Q: What surface of the target does this nanobody cover?

A: The target is the 8-oxo-dGTP pyrophosphatase MutT, a NUDIX enzyme from Chloroflexota. The nanobody covers a helix bearing both leucines and charged residues, a neighboring strand and several loops.

Q: Here is the target: MNSVGQKFIRHFTATGFVVNNNSLLLHWHSKVKAWLPPGGHIERNEDPTEALLREVLEETGLVVEILQSEHNLGFEYPKQIPPPFTILIEDINDNEIGEHQHIDMIYFCTPTRHKDVFTDLNPGWLWVKKEDLDKGLPLKNHKGDLDIPPEDVLILASHAFKAVNLIG

And the starting nanobody: EVQLVESGGGLVQAGGSLRLFCAASGFTYSSSISAWLRQAPGKRREWVALIYGPIFQSYADSVKDRFTISRDNAKNTVSLQMNSLKPEDTAIYFCARLKNSFRWLWGQGTQVTVSS

This is the structural model for those sequences.
């Protein structure tokens, strides 16, 4: 298909790298066929931090908090929200809308530290040990297939572990 | 110190309704996200409902179409209307509000008991 005159589709998304006990939260995404962290589209009138916290809670059942930003400038006005760790442009092809891109805002998170809050993970979510990710060990999905997480997930996971260890 | 206080819990027969309220004491906060969670005996706390942004609500599948979360900015409260209650809805219900996109504030909870 010729790109001349064709509209270019981009969606804004937020993705959360949730770290706990030296482990990263991943699931097998059946549509993308990859081990991915939680995340999803930023809805109309939603800011990226709202979208992230909502998507993580809805998808995984966990109540999480975004790692405190070193860029807190002390605004009373306008309201400052945490910037993402980085922003990625990802090429996506799905059955409903075909080829498009996600502008994906990456956040690092930990489960809430409130003493009385213990939530169960929704089915399909796994805590994957840092050591296993570092070794490139394949993970088994629900069908018994073995796959390693995508390279960008592994790179971001390494940064997420470093970020949590620096504050901890 | 800012605290959240839940109210409106109690005993109700199956099929009945209750309305829970969550009030903030000690501050006025323009919260972007408020949530209700619940904890049944012997179970871990689970998410029930979210309200975020000006018009968005989201619900756990187990309560969808029976529960409604709403916000009253004038009273600085969040409420949960619970209809068609079932014995499995028996739990301590906790409200939570996001503070500064970093931390959740929690209430102490209110007991809801649904008799068969």

How should I read the outcomes?

A: Structures and binding effects alike come from computer predictions, not measurements. Numbering is sequential along each chain rather than following an antibody scheme.

Q: The first round is F56W, in CDR2. What happens?

A: Binder Phe56 rests against target Arg44 and Asn45. With tryptophan, computed binding is essentially unchanged. The larger ring keeps only the Arg44 contact, so extra bulk seems to offer nothing, and phenylalanine stays.

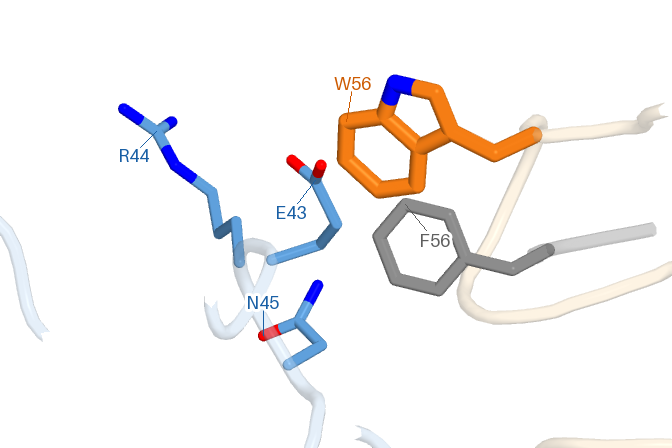
F56W beside target Glu43, Arg44 and Asn45, with the old side chain gray, the new one orange and target residues blue. These views use one predicted model apiece and draw its polar contacts as dashes; the discussion ignores those that don't recur across predictions.

Q: What about G53F, in the same loop?

A: Binder Gly53 just grazes target Glu50. The replacement is a predicted loss and is dropped. No reliable bound arrangement emerges, so contacts cannot explain it; a ring may simply not fit there.

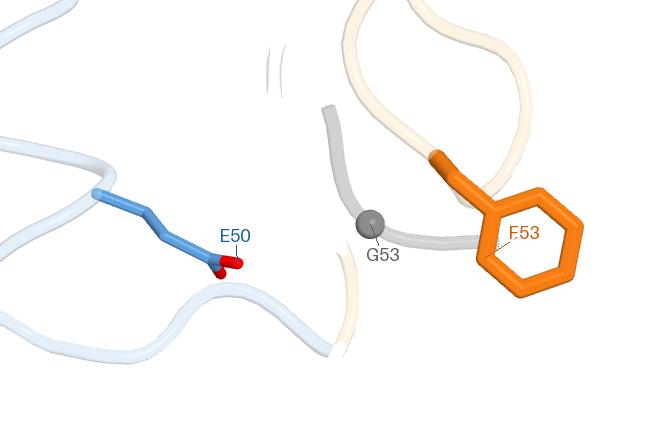
G53F near target Glu50.

Q: And I33F, in CDR1?

A: Binder Ile33 lies against Glu50 and Leu53 on the target helix. Computed binding holds level, so isoleucine remains. Phenylalanine touches target Leu53 and Arg54, apparently an even trade.

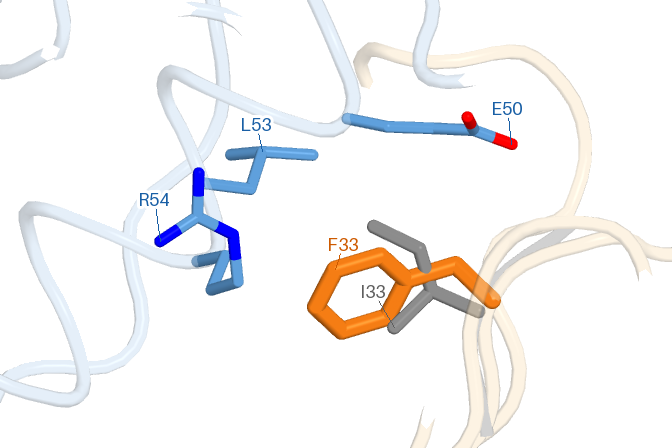
I33F with target Glu50, Leu53 and Arg54.

Q: How does Y52H fare, in CDR2?

A: Binder Tyr52 contacts target Glu46 and Arg54. The replacement is computed to be neutral and is not kept. Histidine hydrogen-bonds to target Glu46 and Glu50, perhaps offsetting the lost Arg54 contact.

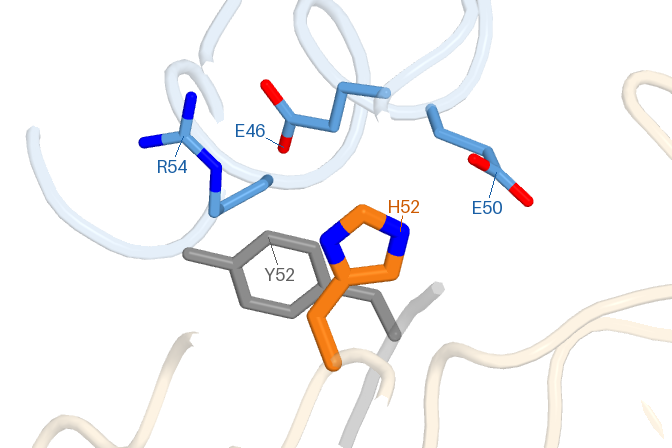
Y52H with target Glu46, Glu50 and Arg54.

Q: What does S32D do in CDR1?

A: Binder Ser32 hydrogen-bonds to target Glu50. Predicted binding hardly moves, and serine stays. Aspartate forms a salt bridge with target Lys79 instead, seemingly exchanging one polar partner for another.

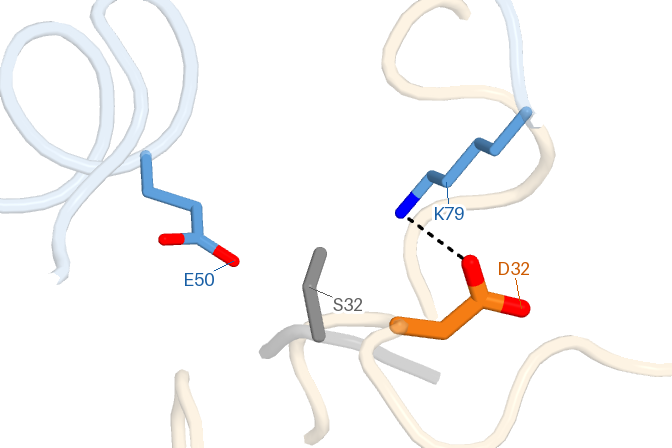
S32D with target Glu50 and Lys79.

Q: And R103N, in CDR3?

A: Binder Arg103 leans on Glu65 in the target strand. There is no clear predicted change, so arginine is retained. Asparagine only brushes target Glu65 and Gln68, suggesting the original contact contributes little.

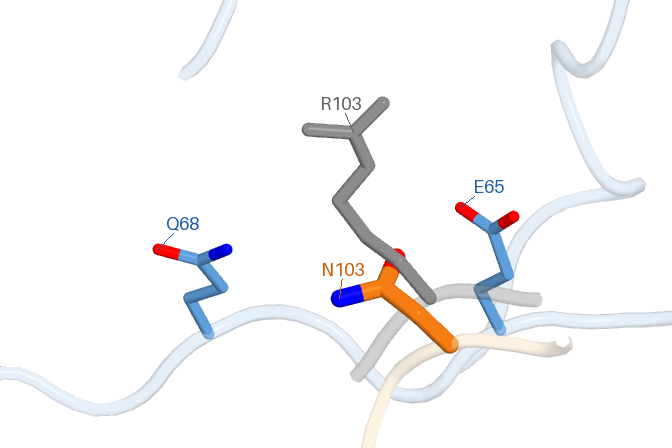
R103N near target Glu65 and Gln68.

Q: What about R103K?

A: Starting from the same arginine against target Glu65, computed binding stays about where it is. Lysine preserves both contact and positive charge, and is not adopted.

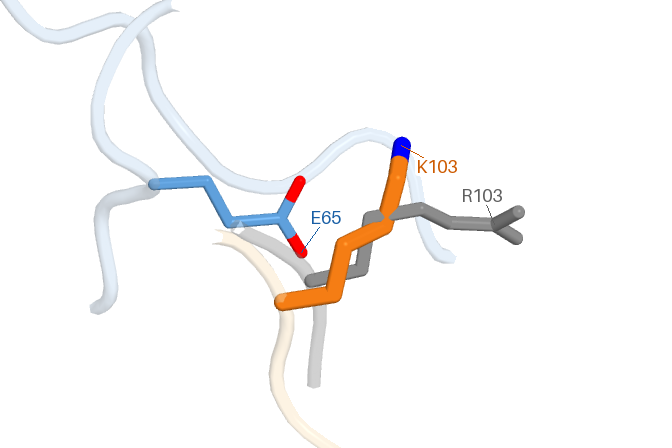
R103K beside target Glu65.

Q: What comes of Y52E?

A: It removes the binder tyrosine lying against target Glu46 and Arg54. Computed binding goes down, and tyrosine stays. The binder's placement is too uncertain to read contacts, but repulsion from target Glu46 and Glu50, along with loss of the ring, is plausible.

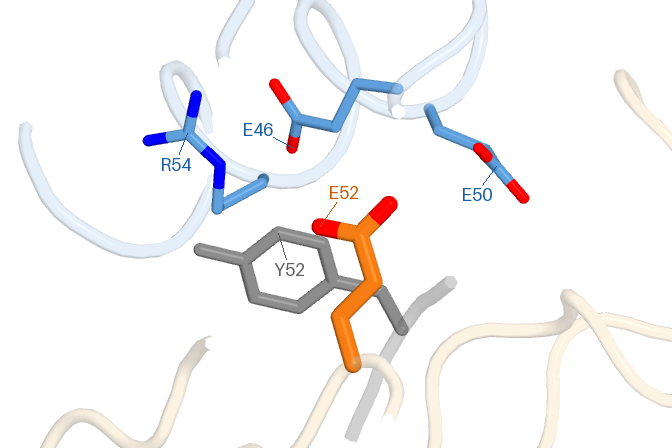
Y52E with target Glu46, Glu50 and Arg54.

Q: And R103S?

A: Binder Arg103 again begins on target Glu65. The prediction is a tie, leaving the starting design as the running best. Serine also touches Glu65, so neither length nor charge appears important here.

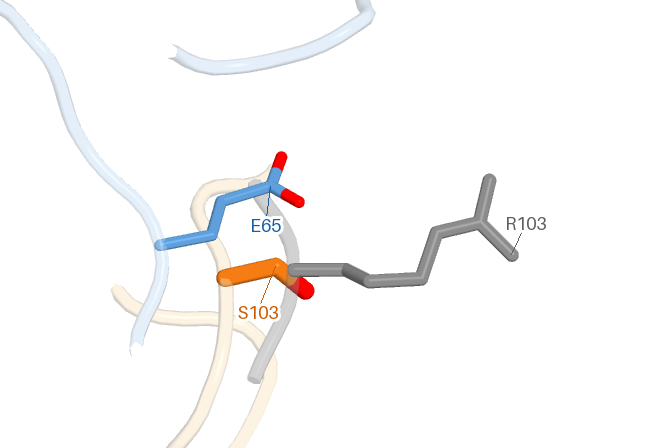
R103S beside target Glu65.

Q: How does I33L turn out?

A: Binder Ile33 sits on target Glu50 and Leu53. Leucine brings a large predicted gain and enters the running best. It keeps both contacts and adds target Arg54, while binder Ser31 and the backbone of binder Ser32 gain hydrogen bonds to target Glu50. Phenylalanine also reaches Arg54, so that contact alone is an unlikely explanation. Leucine branches farther from the backbone than isoleucine and is smaller than phenylalanine, which may let CDR1 settle against the helix.

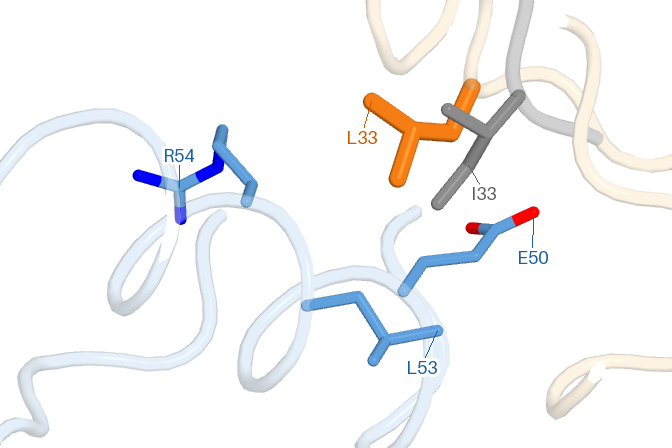
I33L with target Glu50, Leu53 and Arg54.

Q: On that background, what does Y52L do?

A: Binder Tyr52 still meets target Glu46 and Arg54. The replacement is computed to be unfavorable and is discarded. Leucine touches both, plus target Glu50, but binder Leu33 loses Glu50 and binder Pro54 loses target Asn45. A flat ring may support the surrounding packing better than a branched chain.

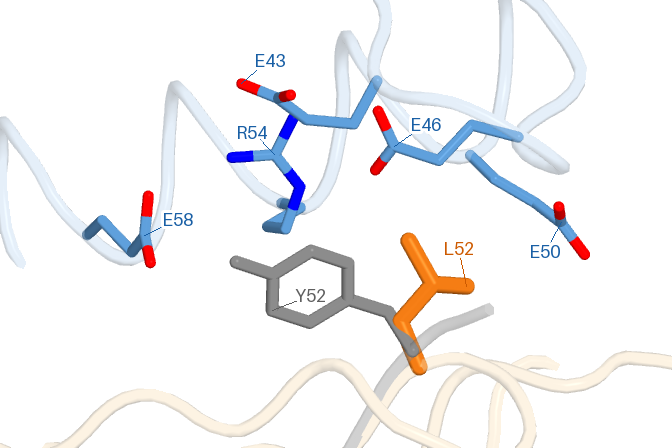
Y52L among target Glu43, Glu46, Glu50, Arg54 and Glu58.

Q: What about N100G, in CDR3?

A: Binder Asn100 has no consistent contact with the target. Computed binding goes up, so the running best now carries I33L and N100G. Glycine merely skims target Pro82, but its neighbors rearrange. Binder Phe102 gains a backbone-to-backbone hydrogen bond with target Ile66, and the side chain of binder Ser101 switches its hydrogen bond from target Thr49 to Lys79. Glycine's backbone freedom probably helps the loop align with the target strand.

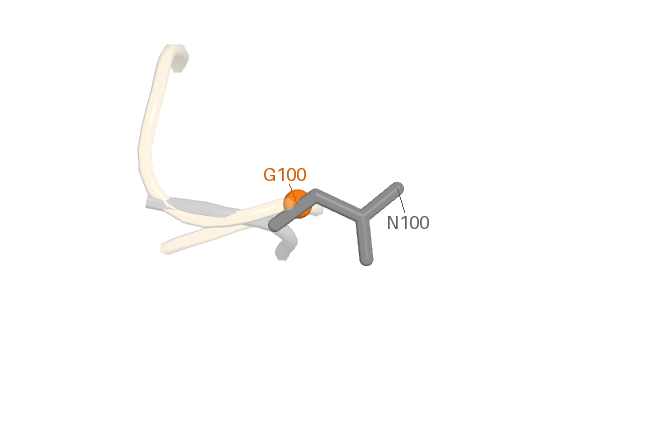
N100G, with no target residue close enough to be drawn.

Q: And Y52N?

A: In the running best, binder Tyr52 touches target Glu43, Glu46 and Arg54. The predicted loss is large, so tyrosine is kept. Asparagine hydrogen-bonds to Glu46 but misses the other two, and binder Pro54 comes away from target Arg44 and Asn45. Of the replacements tried here, only histidine holds level, suggesting that an aromatic ring matters.

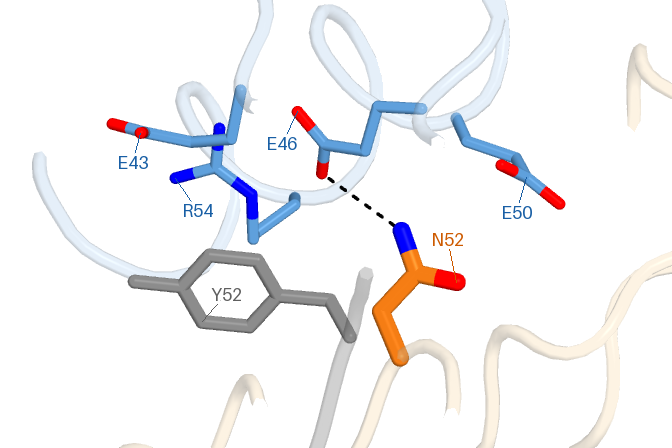
Y52N among target Glu43, Glu46, Glu50 and Arg54.

Q: What happens with S101T, in CDR3?

A: Binder Ser101 hydrogen-bonds to target Lys79, touches Ile81 and bonds through its backbone to Thr49. Computed binding goes down sharply, and serine stays. Threonine keeps the Thr49 and Ile81 contacts but presses against Lys79 without the hydrogen bond. Its extra methyl group may turn the hydroxyl away in a tight space.

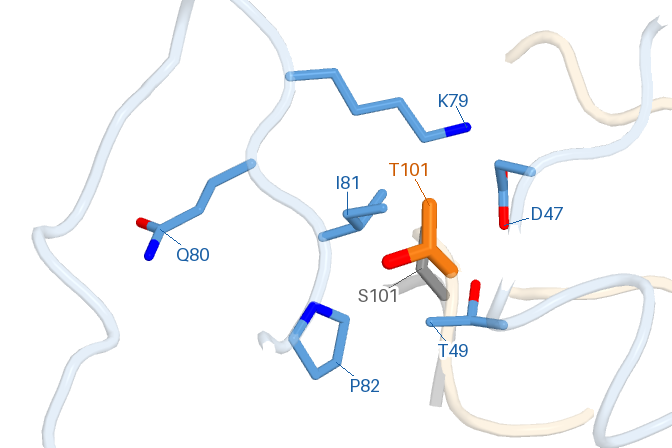
S101T near target Thr49, Lys79, Ile81 and Pro82.

Q: And F102T, next door?

A: Binder Phe102 contacts target Ile66 and Gln68, with its backbone bonded to that of Ile66. Predicted binding is about the same, so the running best stands. Threonine keeps that bond and touches target Ile66 and Pro82, suggesting the backbone matters more than the ring.

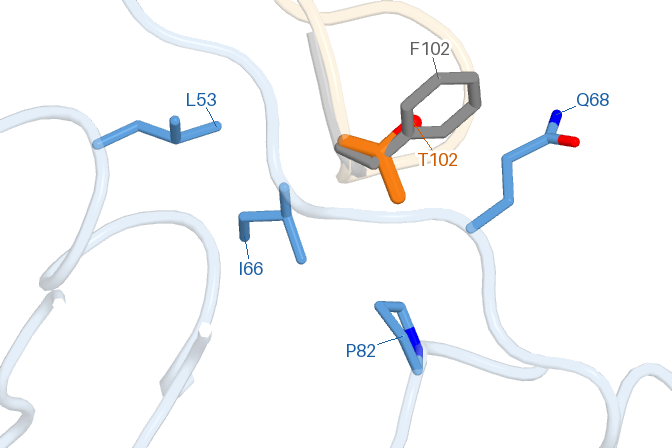
F102T with target Leu53, Ile66, Gln68 and Pro82.

Q: Which design comes out best overall?

A: The one carrying I33L and N100G, with a large predicted gain over the start and a confidently modelled interface. Its sequence is: EVQLVESGGGLVQAGGSLRLFCAASGFTYSSSLSAWLRQAPGKRREWVALIYGPIFQSYADSVKDRFTISRDNAKNTVSLQMNSLKPEDTAIYFCARLKGSFRWLWGQGTQVTVSS

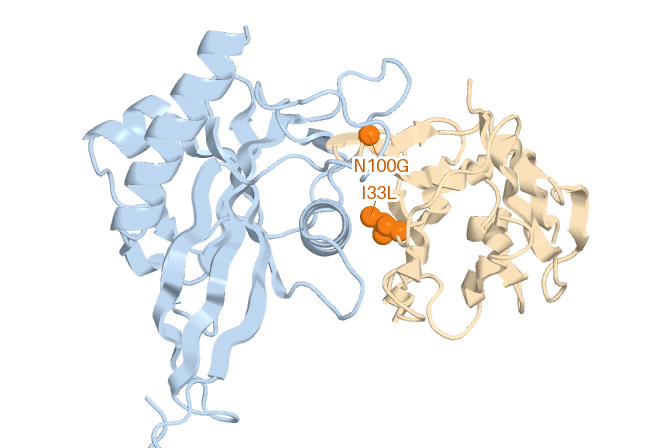
The final complex, with the target pale blue, the binder pale orange and the I33L and N100G sites as orange spheres.

Q: What does this target want from a binder?

A: Against the target helix, the predictions favor leucine at binder position 33, with binder Ser31 and Ser32 hydrogen-bonding to target Glu50, and an aromatic ring at position 52. In CDR3 they favor glycine at 100, serine at 101 and a backbone at 102 that pairs with target Ile66. The side chains at 56, 102 and 103 tolerate the replacements tried.

The framework also supplies much of the modelled interface, although no round tests it. Binder Arg44 forms a salt bridge with target Asp120, and binder Arg45 pairs backbones with target Phe118. Binder Trp47 and Trp106, along with Trp104 from CDR3, cover target leucines and valines.

The predictions disfavor glutamate, leucine or asparagine at binder position 52, a bulky ring at 53, and even threonine's one extra methyl group at 101.